# A minibinder against a Neoheterodontei SH3 domain

The surface covered by this binder consisted mostly of loops rich in aspartate and glutamate, together with a tryptophan and several other aromatic side chains. It belonged to an SH3 domain-containing protein from Neoheterodontei.

Target sequence: MFYEVPPPAKPVDNDLPEKYIYTVMSTHTYKGEDDDELSFDAHEVIYVIYYDDPDEQDPGWLMGVRKLDGQKGVFPENFTRKV

The 84-residue minibinder met that surface with its first two helices.

Starting sequence: LSPLQRVQRSIRRMFRALMFRIEDMPADAARRTAERNVQIIQRRIQRRMERAGLSQAEQAGALAELDRQKAALERHLDRIAAAQ

Folding the sequences together gives this model.
């Protein structure tokens, strides 16, 4: 029996995600701690999007989508710079 | 996650972001920034507990997490000062 491994999301190239607000570039590598957190290497492009529920947004944290592969999660804004 | 666990996670996240924000500041600026932002965080936590409808026992649990994070922040400020 073969089991299927989900493929990674396709890179988001030239297309902006739904609920897009602005773009940041990471300045440091970040390894997510919780399963809803976005991990990234330094110098990655991340598209910032609105939270589904604004009351769930914590100060200092953003929701975003990695340009490279379309992965979504929350991350600390201070690991990034608006571009 | 339970309503209490969501509040506790929010507390940890707000303090983690604050600790990163102040890590590279001069020690006096880091302390001033931390003191101001702890007040902001405390007000937001109060609002989050109210919106979540936490019981008195759950509120005590959230406040215990706040106390743990304030202690961790104090240790972080000490490390920043010692490194300068």
């Amino acid at each position: 029996m073969f089991y299927e491994v989900p493929p990674p999301a396709k890179p988001v190239d030239n297309d902006l995600p739904e609920k897009y607000i602005y773009t940041v570039m990471s300045t440091h590598t970040y390894k997510g701690e919780d399963d809803d957190e976005l991990s990234f290497d330094a110098h990655e492009v991340i598209y910032v999007i609105y939270y589904d529920d604004p009351d769930e947004q914590d100060p200092g944290w953003l929701m975003g989508v990695r340009k490279l592969d379309g992965q979504k999660g929350v991350f600390p804004e201070n690991f990034t710079r608006k571009v | 996650l339970s309503p209490l666990q969501r509040v506790q996670r929010s507390i940890r996240r707000m303090f983690r972001a604050l600790m990163f924000r102040i890590e590279d500041m001069p020690a006096d600026a880091a302390r001033r920034t931390a003191e101001r932002n702890v007040q902001i965080i405390q007000r937001r936590i109060q609002r989050r507990m109210e919106r979540a409808g936490l019981s008195q026992a759950e509120q005590a649990g959230a406040l215990a997490e706040l106390d743990r994070q304030k202690a961790a922040l104090e240790r972080h400020l000490d490390r920043i000062a010692a490194a300068q």

All structures here were modeled, so every effect on binding is a prediction rather than a measurement. Each step mutated the current lead, the best binder so far, and its mutations were carried forward only where stated.

## The acidic loops and the helices facing them

Step 1 changed binder arginine 9 to asparagine in helix 1 and arginine 44 to asparagine in helix 2. Arg9 had formed a salt bridge with target Asp36, while Arg44 rested on target Pro59. The result was expected to be a much weaker binder. Asn44 still met the proline, but Asn9 only grazed target Asp34, suggesting that the lost bridge mattered.

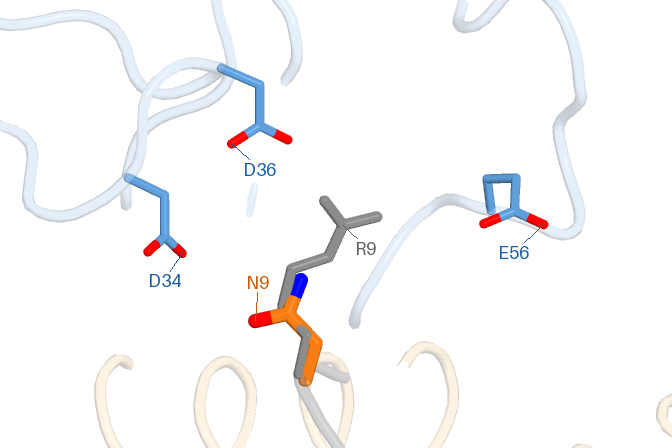
Arginine 9 to asparagine near target Asp34 and Asp36, with the old side chain gray, the new one orange and target residues blue. Only one of the repeated predictions is pictured each time, with dashes for its possible hydrogen bonds; only those that persist from model to model count as bonds in the text.

Step 2 took methionine 14 to serine and arginine 16 to glutamate, both in helix 1. Met14 had covered target Asp58 and Pro59; Arg16 had bridged to target Glu33 and Glu37 and leaned on Trp61. A weaker binder was expected. Ser14 kept only the proline contact and Glu16 sat near Glu33, so both lost packing and repulsion may have contributed.

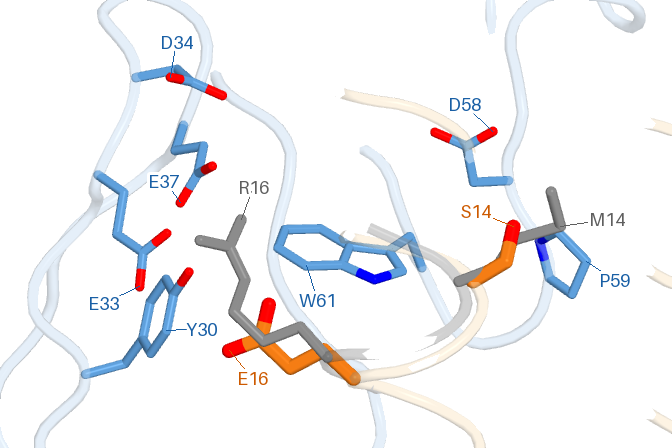
Arginine 16 to glutamate and methionine 14 to serine, with target Glu33, Glu37, Asp58 and Pro59.

In helix 2, step 3 changed arginine 44 to valine, over target Pro59, and arginine 48 to lysine. Arg48 had paired with target Asp58 and hydrogen-bonded to the backbone of Asp55 and Gln57. This design was expected to be a stronger binder and became the current lead. Val44 and Lys48 kept those contacts except the Gln57 bond. Meanwhile, binder Arg13 settled against target Glu37, and binder Arg16 gained a hydrogen bond to target Tyr30. Together, the smaller side chains perhaps let helix 1 seat better.

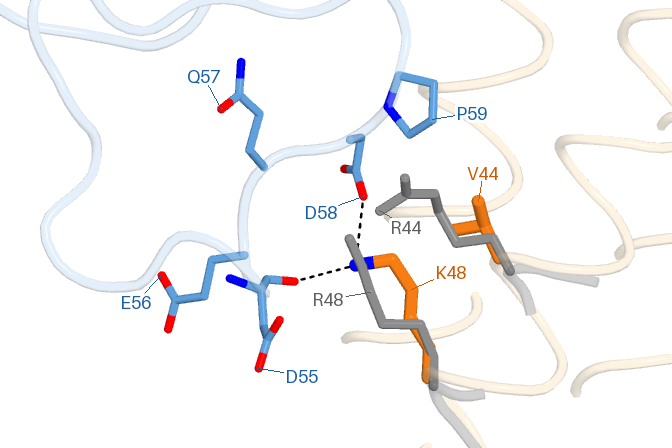
Arginine 48 to lysine and arginine 44 to valine, beside target Asp55 through Pro59.

## Helix 1 around the target's Asp36 and Trp61

Step 4 changed arginine 9 to tyrosine and arginine 21 to tyrosine, where the binder had touched target Asp36 and Asn78, respectively. The expectation was a much weaker binder. Tyr21 stayed on Asn78, while Tyr9 traded the salt bridge for a hydrogen bond to target Asp34, probably a poor exchange beside so much negative charge.

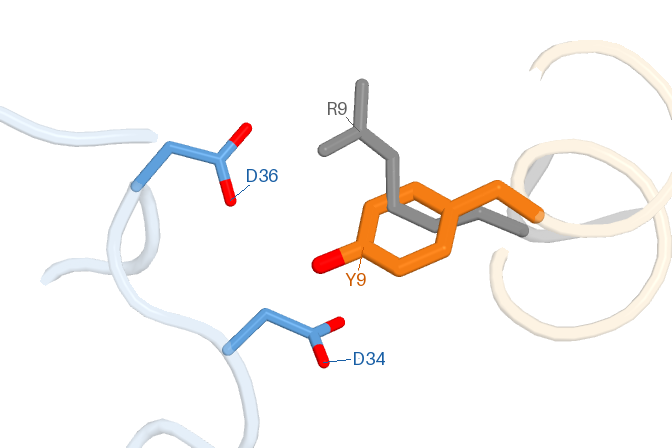
Arginine 9 to tyrosine, with target Asp34 and Asp36.

Step 5 made arginine 9 to tyrosine alone, again replacing the partner of target Asp36. It too was expected to be a much weaker binder. The ring lay against target Asp34, but a neutral side chain apparently could not stand in for the charge pair.

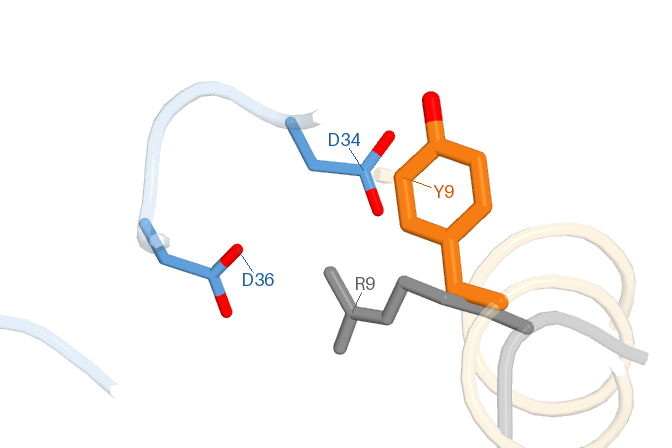
The single mutation arginine 9 to tyrosine, near target Asp34 and Asp36.

Step 6 combined serine 10 to asparagine with arginine 16 to leucine. Ser10 had hydrogen-bonded to target Asp58, and Arg16 had reached target Tyr30, Glu33, Glu37 and Trp61. The pair was expected to give a much weaker binder. Asn10 preserved its bond, whereas Leu16 touched only Trp61, making leucine's limited reach the likelier cause.

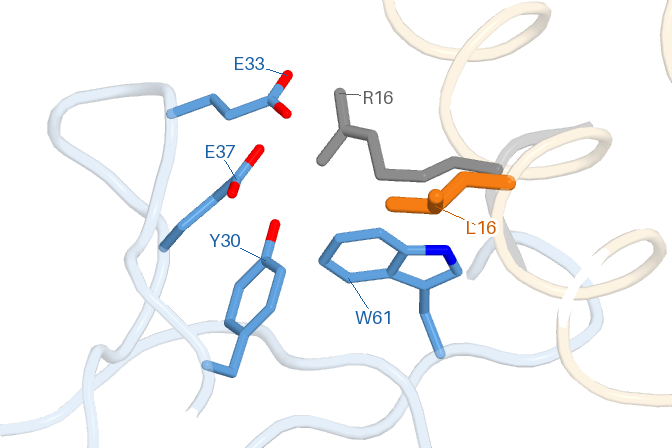
Arginine 16 to leucine, among target Tyr30, Glu33, Glu37 and Trp61.

Step 7 changed arginine 13 to histidine and phenylalanine 20 to arginine. Arg13 had bridged to target Asp34, Asp36 and Glu37 while lying on Trp61; Phe20 had nestled against target His28, Asn78 and Phe79. A much weaker binder was expected. It could not be placed reliably on the target, so no new contacts could explain the loss.

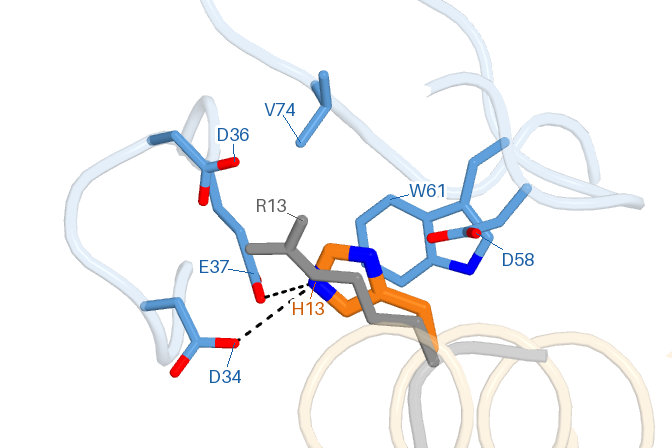
Arginine 13 to histidine, with target Asp34, Asp36, Glu37 and Trp61.

## Across from the target's Asp58 and Pro59

Step 8 took arginine 9 to histidine, opposite target Asp36, and methionine 14 to tryptophan, over target Asp58 and Pro59. This was expected to be a much weaker binder. His9 hydrogen-bonded to target Asp34 and Trp14 to Asp58, while binder Val44 left Pro59. The missing Asp36 bridge was again a plausible cause, though tryptophan's bulk may have added to it.

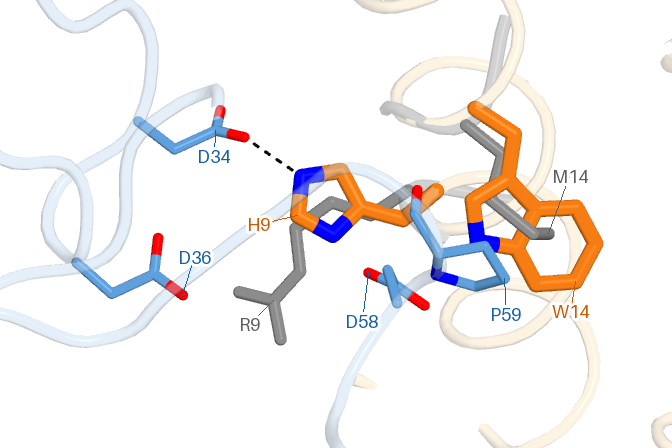
Methionine 14 to tryptophan and arginine 9 to histidine, with target Asp34, Asp36, Asp58 and Pro59.

Step 9 changed methionine 14 to alanine and lysine 48 to glycine. Both had contacted target Asp58, with Met14 also on Pro59 and Lys48 on the Asp55 backbone. The expected result was a weaker binder. Ala14 retained only Pro59 and Gly48 made no lasting contact, losses that a new bridge from binder Arg13 to Asp58 seemingly could not offset.

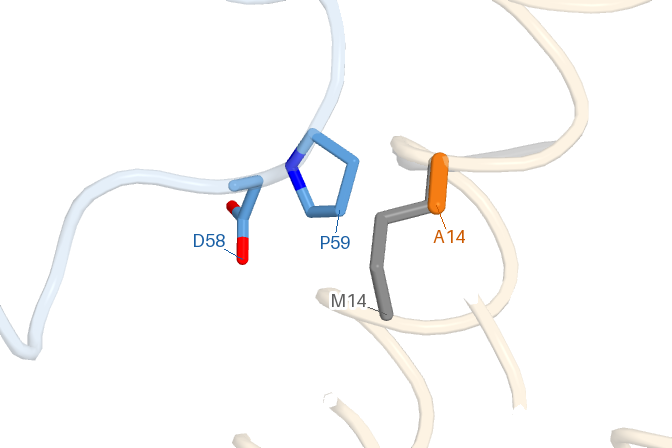
Methionine 14 to alanine, facing target Asp58 and Pro59.

## The aromatic patch and its neighbors

Step 10 changed only arginine 16 to isoleucine, at the position spanning target Tyr30, Glu33, Glu37 and Trp61. A much weaker binder was expected. Like leucine, isoleucine reached just Trp61, suggesting that a compact aliphatic group covered too little of this site.

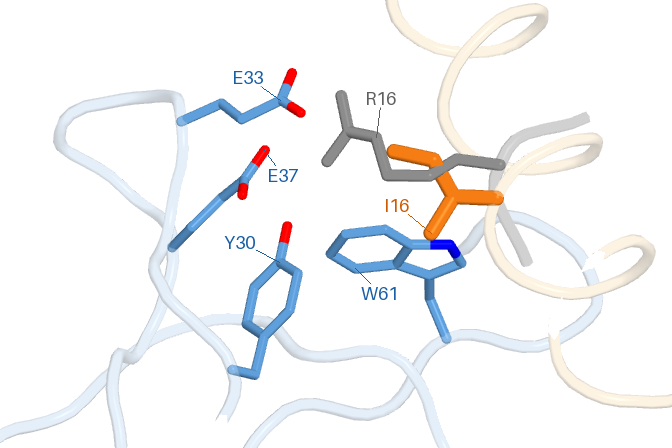
Arginine 16 to isoleucine, with target Tyr30, Glu33, Glu37 and Trp61.

Step 11 paired alanine 17 to leucine with phenylalanine 20 to leucine. Ala17 had sat on target Gly60, and Phe20 on target His28, Asn78 and Phe79. The variant was expected to be a much weaker binder. Leu17 added a contact with target Trp61, but Leu20 kept only Phe79. Either crowding at 17 or loss of the ring could have been responsible.

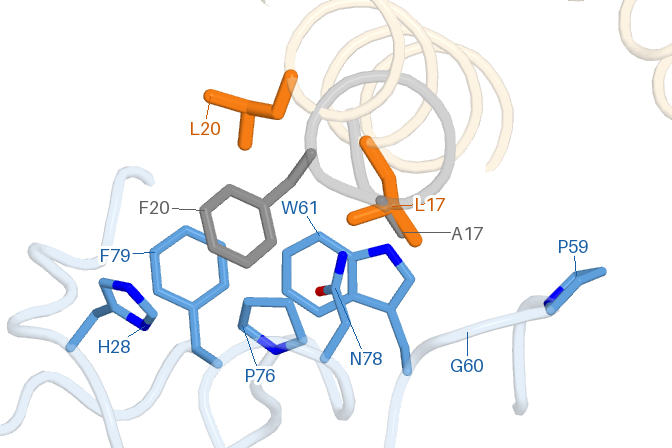
Alanine 17 to leucine and phenylalanine 20 to leucine, near target His28, Gly60, Trp61 and Phe79.

Step 12 changed arginine 21 to lysine, against target Asn78, and isoleucine 45 to threonine, at a helix 2 position with no regular target partner. Expected to be a stronger binder, it became the current lead. Lys21 merely brushed Asn78 and Thr45 found no partner, so the contacts left the gain unexplained.

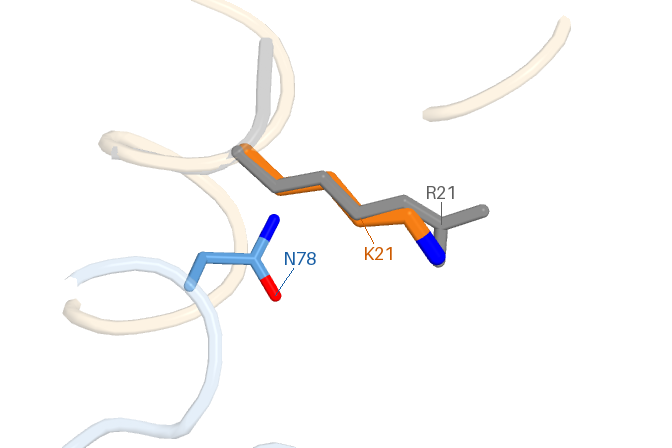
Arginine 21 to lysine, beside target Asn78.

Step 13 took arginine 13 to tyrosine and, in helix 2, arginine 51 to lysine. Arg13 had bridged to target Asp34, Asp36 and Glu37, and Arg51 to target Asp55. The expectation was a much weaker binder. Lys51 kept its bridge, and Tyr13 still lay on target Trp61, but its hydrogen bonds to Asp34 and Glu37 probably could not replace arginine's charge.

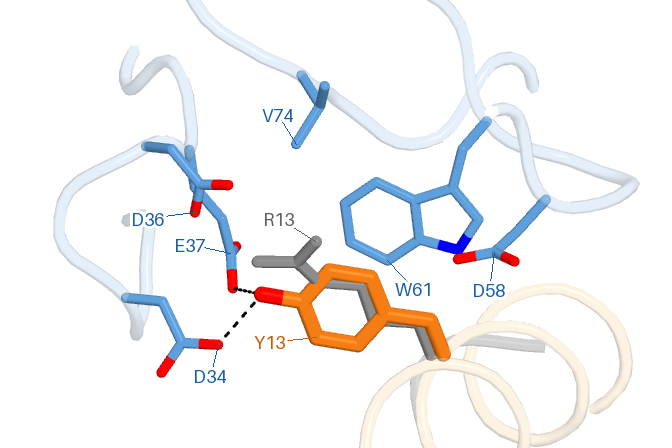
Arginine 13 to tyrosine, among target Asp34, Asp36, Glu37 and Trp61.

Step 14 changed arginine 16 to glycine and phenylalanine 20 to aspartate, replacing residues whose target partners included Tyr30, Trp61, His28 and Phe79. This was expected to be a much weaker binder. Gly16 held no contact, and Asp20 only skimmed target Asn78 and Phe79. The aromatic patch was likely left poorly covered, and glycine may also have loosened the helix.

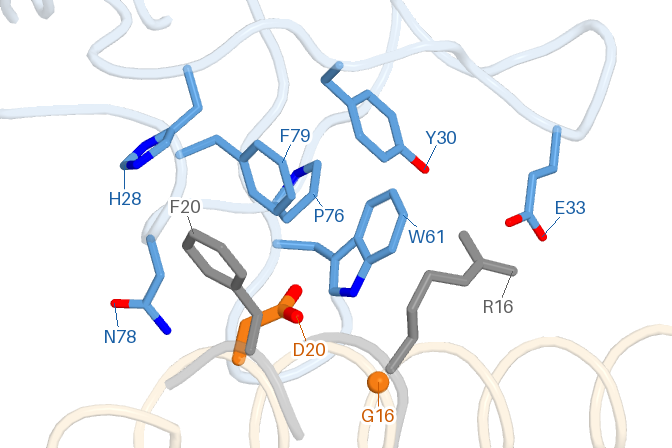
Arginine 16 to glycine and phenylalanine 20 to aspartate, with target His28, Tyr30, Trp61 and Phe79.

## The flanks at the target's Asp55 and Tyr30

In helix 2, step 15 changed arginine 47 to isoleucine and arginine 51 to glutamine. Both arginines had formed salt bridges with target Asp55. A weaker binder was expected. Ile47 lost contact and Gln51 scarcely reached the aspartate, suggesting that positive charge was useful on this flank.

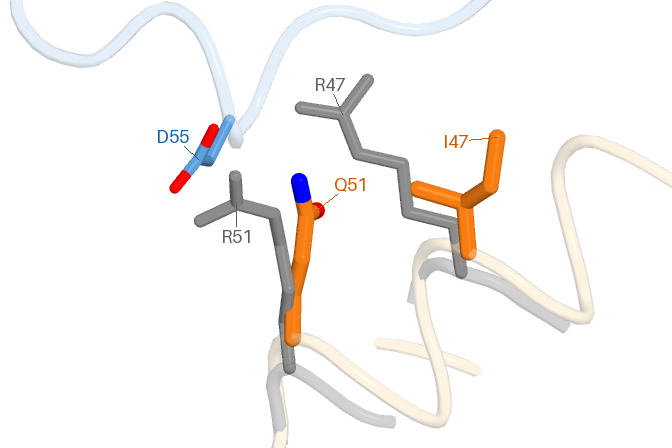
Arginine 51 to glutamine and arginine 47 to isoleucine, near target Asp55.

Step 16 changed arginine 16 to tyrosine, where the binder had engaged target Tyr30, Glu33, Glu37 and Trp61. The design was expected to be a stronger binder and took over as the current lead. Tyr16 gave up the salt bridges and packed against target Tyr30 and Phe79. Its broad ring apparently offered aromatic packing that leucine and isoleucine had not, and positive charge proved dispensable here.

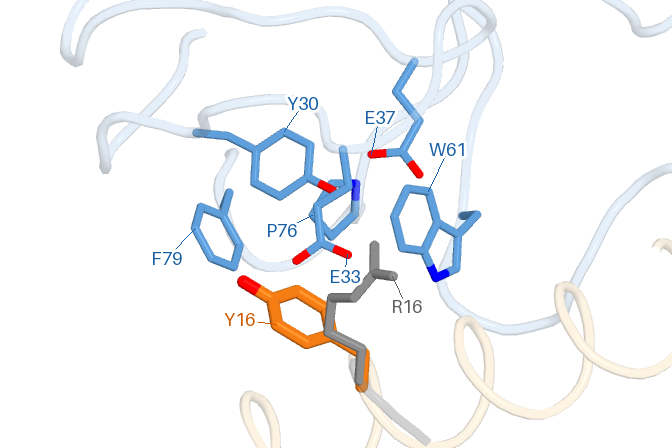
Arginine 16 to tyrosine, with target Tyr30, Glu33, Trp61 and Phe79.

Step 17 returned tyrosine 16 to arginine, removing the ring from target Tyr30 and Phe79, and changed proline 26 to arginine in a binder loop without steady target contact. The result was expected to be a weaker binder. Arg16 regained its bridges, Arg26 found no partner, and binder Phe20 left target His28. That fitted a preference for tyrosine, although the loop mutation could have contributed.

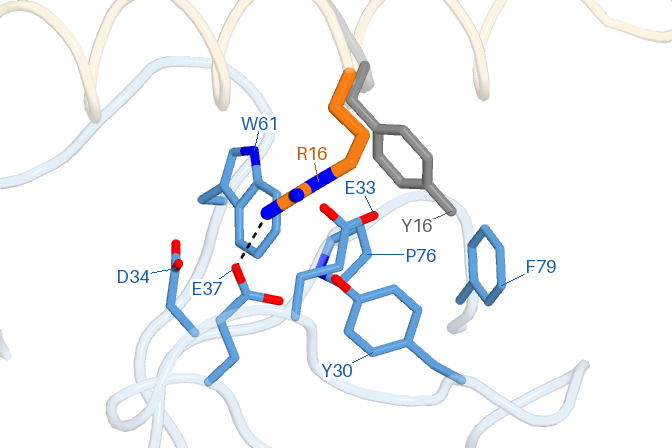
Tyrosine 16 to arginine, with target Tyr30, Glu33, Glu37 and Phe79.

## The target's Pro59 loop and its surroundings

Step 18 changed methionine 14 to isoleucine, over target Asp58 and Pro59. It was expected to be a comparable binder, and the current lead kept methionine. Ile14 touched the same residues, so either hydrophobic side chain seemed adequate, even though binder Lys48 lost its backbone bond to target Asp55.

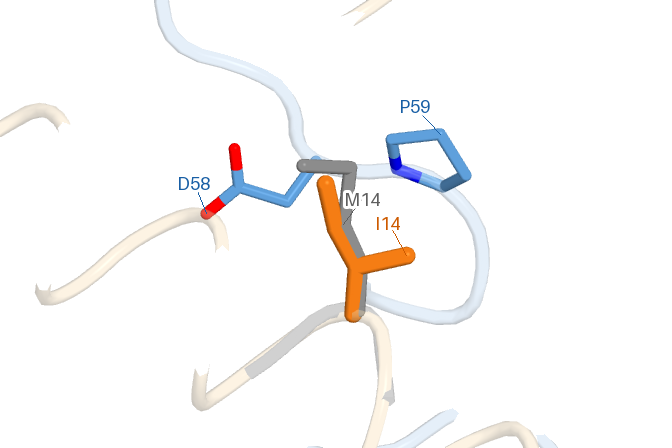
Methionine 14 to isoleucine, against target Asp58 and Pro59.

Step 19 changed isoleucine 40 to tryptophan and lysine 48 to leucine in helix 2. Ile40 had grazed target Pro59, while Lys48 had held target Asp58 and the Asp55 backbone. A much weaker binder was expected. Trp40 rested on the proline, but Leu48 had no stable partner. Losing lysine's polar contacts probably hurt, though the bulky tryptophan could have shared the blame.

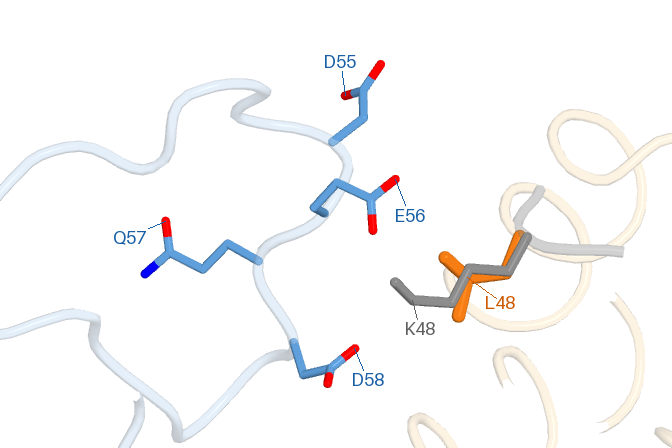
Lysine 48 to leucine, beside target Asp55 through Asp58.

## The whole interface

The best design came from step 16 and was expected to be a much stronger binder than the start. It carried arginine 16 to tyrosine, arginine 21 to lysine, arginine 44 to valine, isoleucine 45 to threonine and arginine 48 to lysine.

Final sequence: LSPLQRVQRSIRRMFYALMFKIEDMPADAARRTAERNVQIIQRVTQRKMERAGLSQAEQAGALAELDRQKAALERHLDRIAAAQ

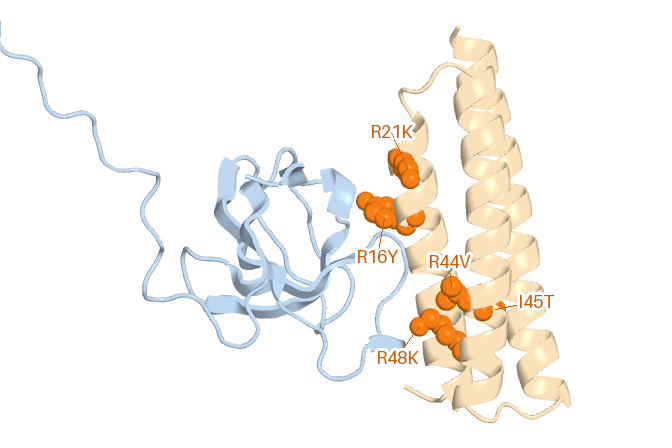
The final complex, with the target pale blue, the binder pale orange and side chains that differ from the start as orange spheres.

Against the target's acidic residues, the predictions favored positive charge: binder Arg9 at Asp36, and binder Arg13 between Asp34, Asp36, Glu37 and Trp61. On helix 2, they favored Lys48 toward target Asp58 and basic residues at 47 and 51 toward target Asp55. Designs that neutralized these positions fared worse, although only position 9 was tested alone.

Against the aromatic patch, they favored rings, with binder Tyr16 on target Tyr30 and Phe79 and, on less direct evidence, binder Phe20 on target His28, Asn78 and Phe79. Aliphatic or acidic residues at either position, and glycine at 16, looked best avoided. Between those regions, the favored design kept Ser10 bonded to target Asp58, a small Ala17 on target Gly60, and moderately sized hydrophobic side chains at 14 and 44 over target Pro59.